Researcher: The target is the ANTAR domain-containing protein from Gordonia alkaliphila.

Target sequence: MRGEHVTNPPSGLAAAPGTCSSAEPAEPADAMDADEVARRRATIERVKGALMFAYRLTPQQAFDLLVWRSQESNVKLYALAAAIEARISDVDLPSEARSSFDRIVHGAHEDVQRR

Starting binder, a 94-residue minibinder: SEEEEFEKLLKEFIDLIFSDLSEEEFKRRVKEASKRIPDSASYFKRLLREIFERVDPSEKNMKNFLLRIKIIRDAFGVPPLLSEEEYYEKEFGV

Structure prediction before any mutation:
């Protein structure tokens, strides 16, 4: 009874990509819901954190760097941040740098307790 | 030619960015240089693109590089970068 598969988009004629409800907007100015906005902001914030670490930047400087690269390349900020995030794990850290970061992570609670 | 003048100015700004000038002296020199090219956001955008392509700003001091690029932007009269919240409102409609 419920052997339905969606093997093709809705009615192809009515669903022509250029004319299909993409212009129909319950809210055309609201193409993106709040959850997606939050996810995209989180992506940008993670990349800011990586840039802050790599370049010793403030949060504002890391954001400004992303905006400047976005403007220079004519790529939307989120798309640029997502592309950077996808490649961060490709960066090899020397073992000494990794050990230093490990010590920070494992000792941070002491700094909070000391005040 | 116009291309020769752009190249000359580009080299001048690169030299200033990596100079040992104080912030105050840097601002003064940049403002004087920028007076020759008023109100050109597209010119600044082109200049910035060429600077990034020709130099490795991360080599020693990305922080100083970013501070100096901001000063150049201000001197060209390009509107300040939006705050993060303003950017999200503009790009995502929230």
């Amino acid at each position: 009874m419920r052997g339905e598969h969606v093997t093709n988009p809705p009615s192809g004629l009515a669903a022509a990509p250029g004319t299909c409800s993409s212009a129909e907007p319950a809210e055309p100015a609201d193409a993106m819901d709040a959850d997606e906005v939050a996810r995209r902001r989180a992506t940008i914030e993670r990349v800011k954190g990586a840039l802050m670490f790599a370049y010793r930047l403030t949060p504002q400087q890391a954001f400004d760097l992303l905006v400047w690269r976005s403007q220079e390349s004519n790529v939307k900020l989120y798309a640029l941040a997502a592309a950077i995030e996808a490649r961060i794990s490709d960066v090899d850290l020397p073992s000494e740098a990794r050990s230093s970061f490990d010590r920070i992570v494992h000792g941070a609670h002491e700094d909070v307790q000391r005040r | 030619s116009e291309e020769e003048e752009f190249e000359k100015l580009l080299k001048e700004f690169i030299d200033l960015i990596f100079s040992d000038l104080s912030e105050e002296e840097f601002k003064r020199r940049v403002k004087e240089a920028s007076k020759r090219i008023p109100d050109s956001a597209s010119y600044f955008k082109r200049l910035l693109r060429e600077i990034f392509e020709r130099v490795d700003p991360s080599e020693k001091n990305m922080k100083n590089f970013l501070l100096r690029i901001k000063i150049i932007r201000d001197a060209f009269g390009v509107p300040p970068l939006l705050s993060e919240e303003e950017y999200y409102e503009k790009e995502f409609g929230v």

Modeller: Every structure and outcome here is a computer prediction, with no binding measurements behind it.

Researcher: What happens when the binder takes Leu66 to Gln and Leu67 to Asn?

Modeller: The pair is expected to reduce affinity. In helix 4 of the parent, the best design so far, Leu66 lies against the target's Leu57, Gln61, Leu65 and Trp68, while Leu67 only grazes Gln61. The mutant has no reliable placement on the target. Polar amides probably suit this largely hydrophobic patch poorly, though the mutations cannot be judged separately.

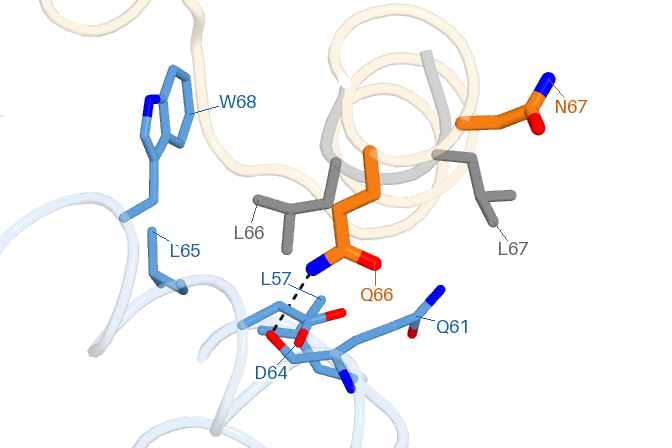
Leu66 to Gln and Leu67 to Asn near the target's Leu57, Gln61, Leu65 and Trp68, with old side chains gray, new ones orange and target residues blue. In every panel, a dashed line is a polar contact in that particular model; the discussion ignores those that don't recur across predictions.

Researcher: And Tyr87 to Trp with Phe92 to Asn?

Modeller: That is predicted to be harmless, with no gain, so the parent stays. In helix 5, Trp87 covers the target's Phe63 and Leu77 as tyrosine does. In the following loop, Phe92 rests on the target's Met32, Val37 and Arg40, whereas Asn92 only brushes Val37. The phenyl ring may be dispensable, unless the tryptophan compensates.

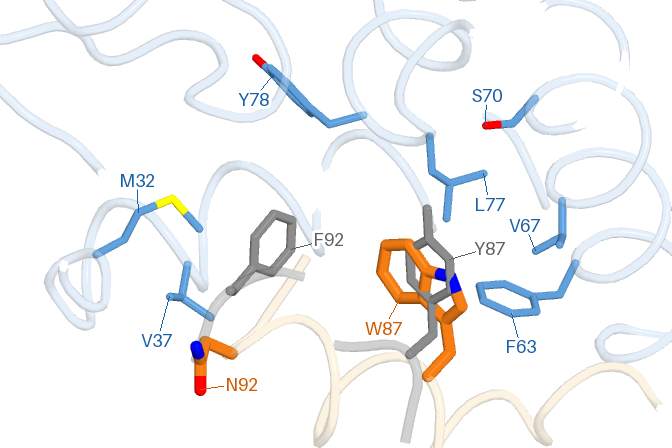
Tyr87 to Trp and Phe92 to Asn, with target residues including Met32, Val37, Phe63 and Leu77.

Researcher: What about the binder's Glu59 to Ala?

Modeller: Predicted affinity is essentially unchanged. This loop glutamate has no lasting contact, while alanine touches the target's Tyr55. The binder's Lys63 also gains a hydrogen bond to the target's Arg56 backbone, but its Tyr88 leaves the target's Ile44. The mutation is not kept.

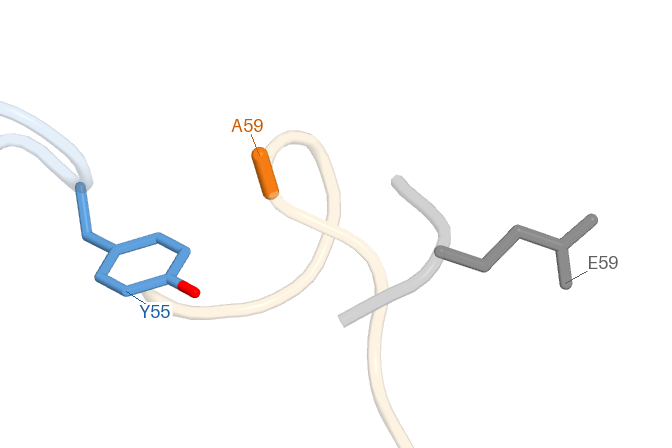
Glu59 to Ala beside the target's Tyr55, with the old binder laid onto the new pose.

Researcher: How does the binder's Phe92 to Pro fare?

Modeller: It is expected to enhance affinity, and becomes the parent. The ring's contacts with the target's Met32, Val37 and Arg40 give way to a backbone hydrogen bond with its Arg41. Proline restricts the backbone, which may hold the loop in a suitable shape. The binder's Val94 moves from the target's Val37 to Ile44, and its Tyr88 from Ile44 to Phe63. Farther off, the binder's Arg49 forms a salt bridge with the target's Glu72.

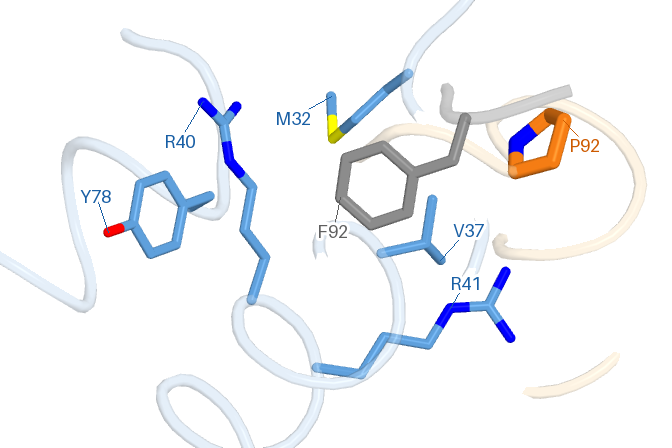
Phe92 to Pro, with the target's Met32, Val37, Arg40, Arg41 and Tyr78.

Researcher: What does the binder's Tyr88 to Met do?

Modeller: It is predicted to be harmful. This helix 5 tyrosine lies against the target's Arg41 and Phe63, and methionine reaches only Arg41. The new bonds from the binder's Pro92 and Arg49 also disappear. A flexible chain may support this region less well than a broad, rigid ring, so Tyr88 stays.

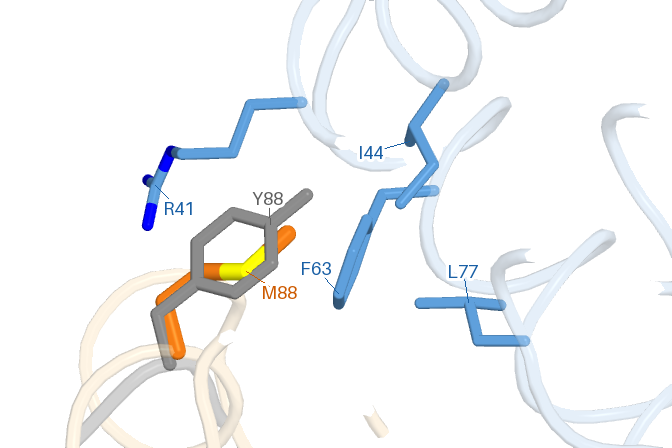
Tyr88 to Met, with the target's Arg41, Ile44, Phe63 and Leu77.

Researcher: Suppose the binder takes Ile69 to Leu and Glu84 to Ser.

Modeller: Together they are predicted to be helpful, and both carry forward. In helix 4, Leu69 meets the target's Trp68 just as isoleucine does. In helix 5, Glu84 forms a salt bridge with the target's Lys48 but sits near the like charge of its Glu45. Serine hydrogen-bonds to Lys48 and keeps the contact with the target's Phe63, plausibly without that repulsion.

The backbones of the binder's Leu82 and Tyr88 also gain hydrogen bonds to the target's Gln60 and Arg41, respectively, although the Arg49 salt bridge goes. Neither mutation can take sole credit.

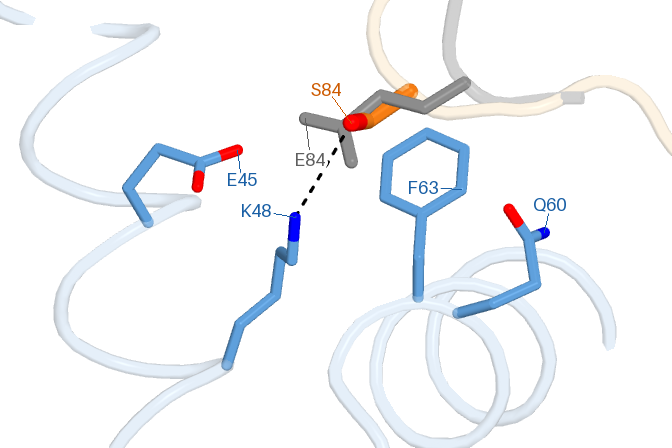
Glu84 to Ser, with the target's Glu45, Lys48, Gln60 and Phe63.

Researcher: On that parent, what about Ser58 to Ala with Tyr88 to Met?

Modeller: Affinity is expected to fall, so neither is kept. The binder's loop residue 58 skims the target's Tyr55 either way. Met88 preserves the contacts with the target's Arg41 and Ile44, but cannot make tyrosine's hydrogen bond to its Glu45. The binder's Lys63 also loses its bond to the target's Arg56. Methionine is the likelier cause, given its earlier result alone.

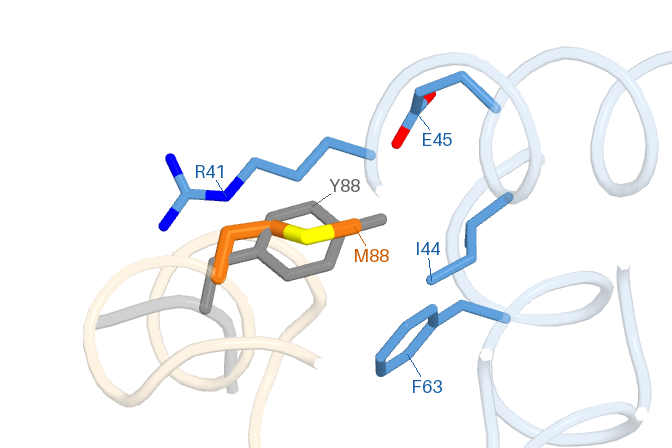
Tyr88 to Met, with the target's Arg41, Ile44, Glu45 and Phe63.

Researcher: And Lys63 to Arg with Leu66 to Ser, in the binder's helix 4?

Modeller: These are predicted to be very harmful, and are dropped. In the parent, Lys63 bonds to the target's Arg56 backbone and leans on its Gln61, while Leu66 covers its Leu57, Gln61 and Leu65. No dependable complex emerges for the mutant. Arginine keeps the charge, so I suspect the small, polar serine more, but Leu66 has not been changed alone.

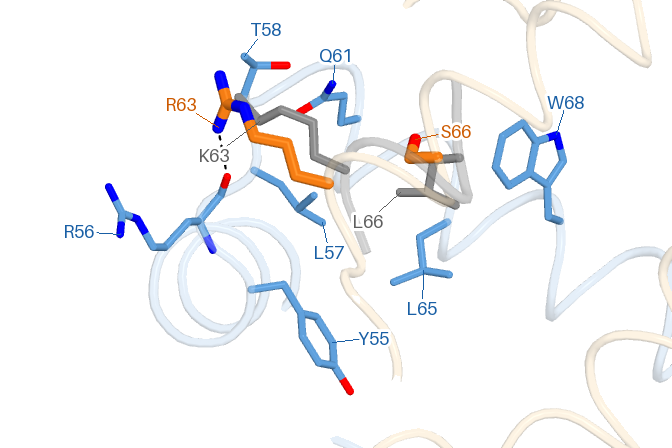
Lys63 to Arg and Leu66 to Ser, with target residues including Arg56, Leu57, Gln61 and Leu65.

Researcher: What comes of the binder's Lys63 to Ser and Tyr88 to Asp?

Modeller: They are expected to reduce affinity, leaving the parent in place. Ser63 hydrogen-bonds to the target's Gln61 but misses its Arg56. Asp88 forms a salt bridge with the target's Arg41, at the cost of tyrosine's contacts with Ile44 and Glu45. The binder shifts, and its Leu82 and Ser84 lose their bonds to the target's Gln60 and Lys48. One new charge pair apparently cannot repay all that.

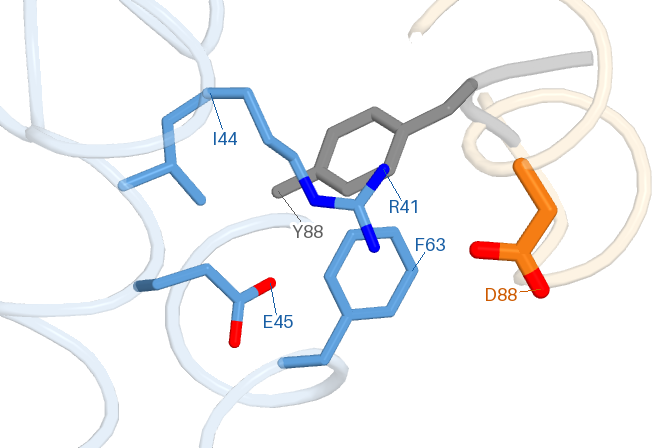
Tyr88 to Asp, with the target's Arg41, Ile44, Glu45 and Phe63.

Researcher: How about the binder's Lys45 to Pro and Lys63 to Met?

Modeller: This step is predicted to be harmful and is set aside. Lys45 lightly touches the target's Gln71 and Asn74, while proline makes no steady contact and may disturb helix 3. Met63 rests on the target's Leu57, but lacks the amino group that bonds to its Arg56 backbone. Either change could be responsible.

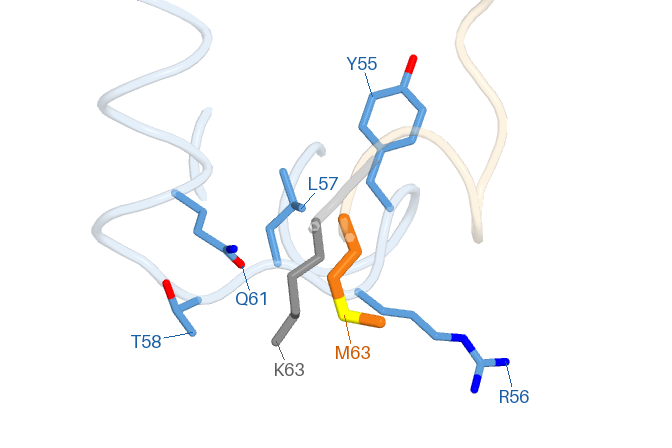
Lys63 to Met, with the target's Tyr55, Arg56, Leu57, Thr58 and Gln61.

Researcher: What if the binder takes Phe44 to Val and Tyr88 to Asp?

Modeller: A large drop in affinity is expected, so the parent stands. Phe44, in helix 3, lies against the target's Trp68, and Tyr88 engages its Arg41, Ile44 and Glu45. Neither replacement holds a contact. The binder moves, and its Leu48 also comes away from Trp68. Removing aromatic rings at separate sites probably weakens both patches at once.

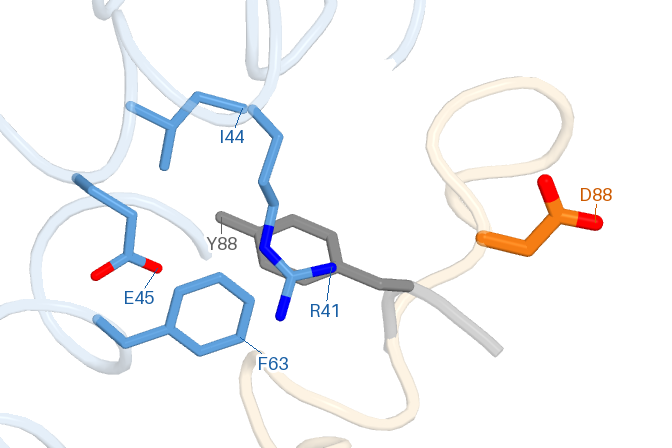
Tyr88 to Asp, shown with the target's Arg41, Ile44, Glu45 and Phe63.

Researcher: And the binder's Ser58 to Asp alone?

Modeller: It is predicted to be harmless, but brings no benefit and is not kept. Serine only skims the target's Tyr55, and aspartate has no stable partner. This loop position seems peripheral enough to tolerate a charge.

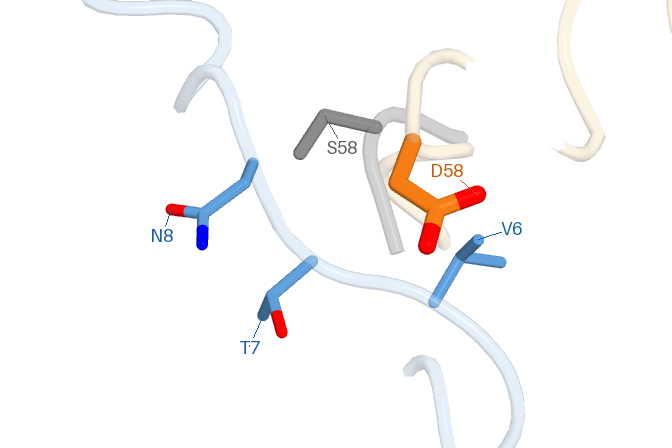
Ser58 to Asp, with the target's Val6, Thr7 and Asn8 and the old binder laid onto the new pose.

Researcher: What does the binder's Met62 to Lys do?

Modeller: By itself, it is expected to reduce affinity sharply. Met62, in helix 4, nestles against the target's Tyr55, Leu57 and Leu65, and with lysine the binding arrangement becomes uncertain. The side chains are similar in length, so the likely problem is putting a charge into a hydrophobic patch. Methionine stays.

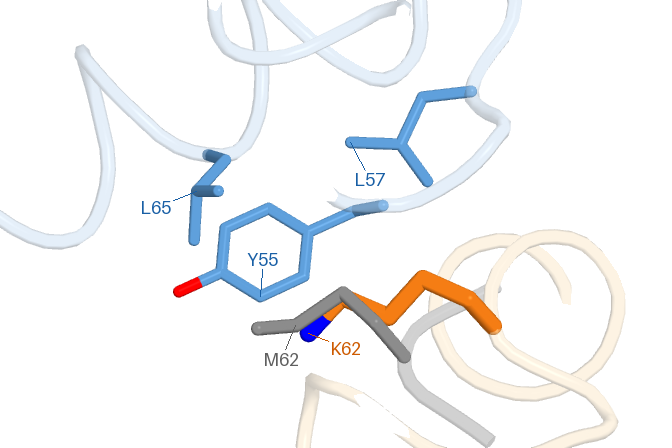
Met62 to Lys, with the target's Tyr55, Leu57 and Leu65.

Researcher: How do the binder's Ser42 to Pro and Arg73 to Gln fare?

Modeller: They are expected to enhance affinity greatly, giving a new parent. In helix 4, Arg73 lies against the target's Trp68, and glutamine keeps that contact while adding a hydrogen bond to it. The binder's Phe52 and Leu81 also gain contacts with the target's Leu65 and Val67, respectively. Residue 42, in helix 3, has no steady target contact before or after. Proline might help shape that helix, but the contacts cannot explain any part it plays.

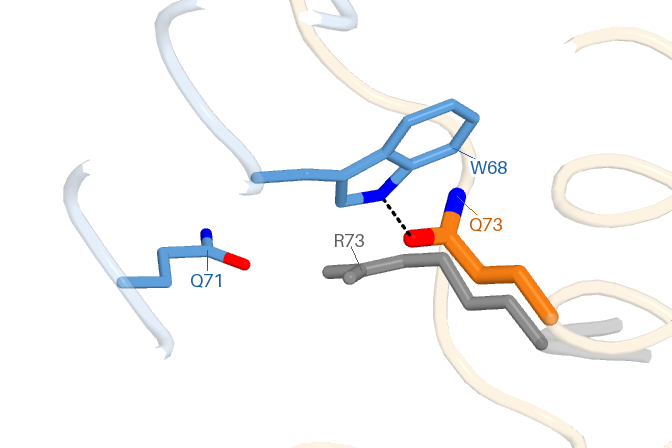
Arg73 to Gln, with the target's Trp68 and Gln71.

Researcher: What about the binder's Phe44 to Tyr with Tyr88 to Phe?

Modeller: The combination is predicted to be strongly harmful and is discarded. Residue 44 now only grazes the target's Trp68, and tyrosine adds just a brush with its Gln71. Phe88 still lies on the target's Arg41 and Ile44, but the hydroxyl bond to Glu45 and the backbone bond to Arg41 vanish. The binder's Lys63 loses a bond to the target's Gln61, and its Gln73 no longer lies against Trp68. Tyr88's hydroxyl may well matter, though Tyr44 could share the blame.

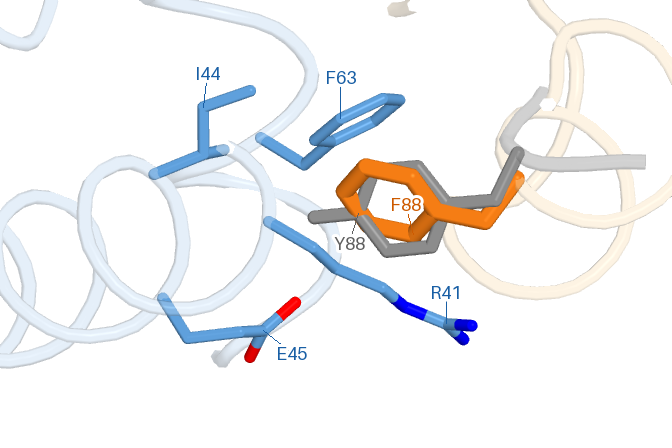
Tyr88 to Phe, with the target's Arg41, Ile44, Glu45 and Phe63 and the old binder laid onto the new pose.

Researcher: And Glu59 to Ala on this parent?

Modeller: It is predicted to be harmless again, with no gain, and is not kept. Neither side chain holds a target contact, which suggests this loop position contributes little.

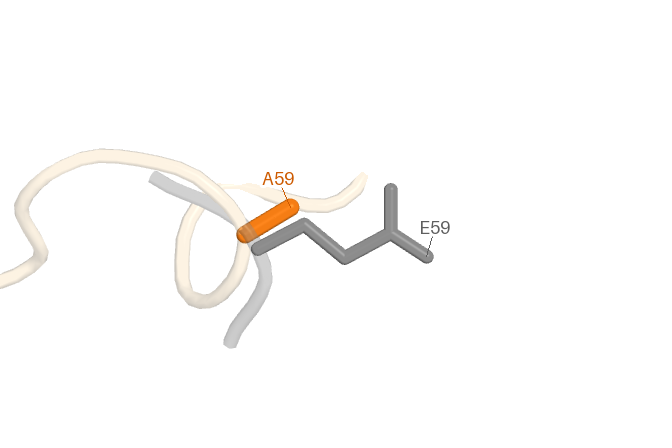
Glu59 to Ala, with no target residue close enough to be drawn.

Researcher: Which design comes out best overall?

Modeller: The one carrying Ser42 to Pro, Ile69 to Leu, Arg73 to Gln, Glu84 to Ser and Phe92 to Pro. It is expected to bind far more strongly than the start, and its interface is predicted with confidence.

Final sequence: SEEEEFEKLLKEFIDLIFSDLSEEEFKRRVKEASKRIPDSAPYFKRLLREIFERVDPSEKNMKNFLLRLKIIQDAFGVPPLLSSEEYYEKEPGV

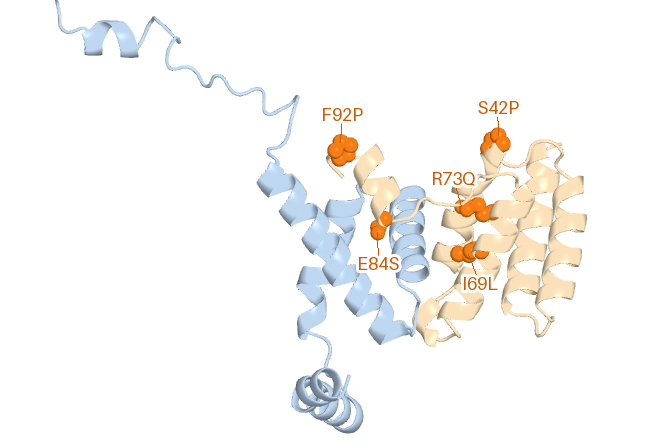
The whole final complex, with the target pale blue, the binder pale orange and side chains that differ from the start as orange spheres.

Researcher: So what does this target want from a binder?

Modeller: The predictions favor hydrophobic side chains over the target's Tyr55, Leu57, Leu65 and Trp68, supplied by the binder's Met62, Leu66, Leu48, Phe52, Leu69 and Leu81. Beside these, they favor hydrogen-bonding partners: the binder's Lys63 for the target's Arg56 backbone and Gln61, and its Gln73 for Trp68.

On helix 5, they favor an aromatic residue at 87 over the target's Phe63 and Leu77, a small neutral polar residue at 84 near its Lys48 and Glu45, and tyrosine at 88, whose ring and hydroxyl serve its Arg41, Ile44 and Glu45. Proline suits the binder's loop at 92, while 58 and 59 appear tolerant.

They disfavor a charge at the binder's position 62 and every tested replacement of its Tyr88. Polar residues at 66, and replacing Lys63 or Phe44, also look best avoided, although that evidence, like the support for Gln73 and Ser84, comes only from paired mutations.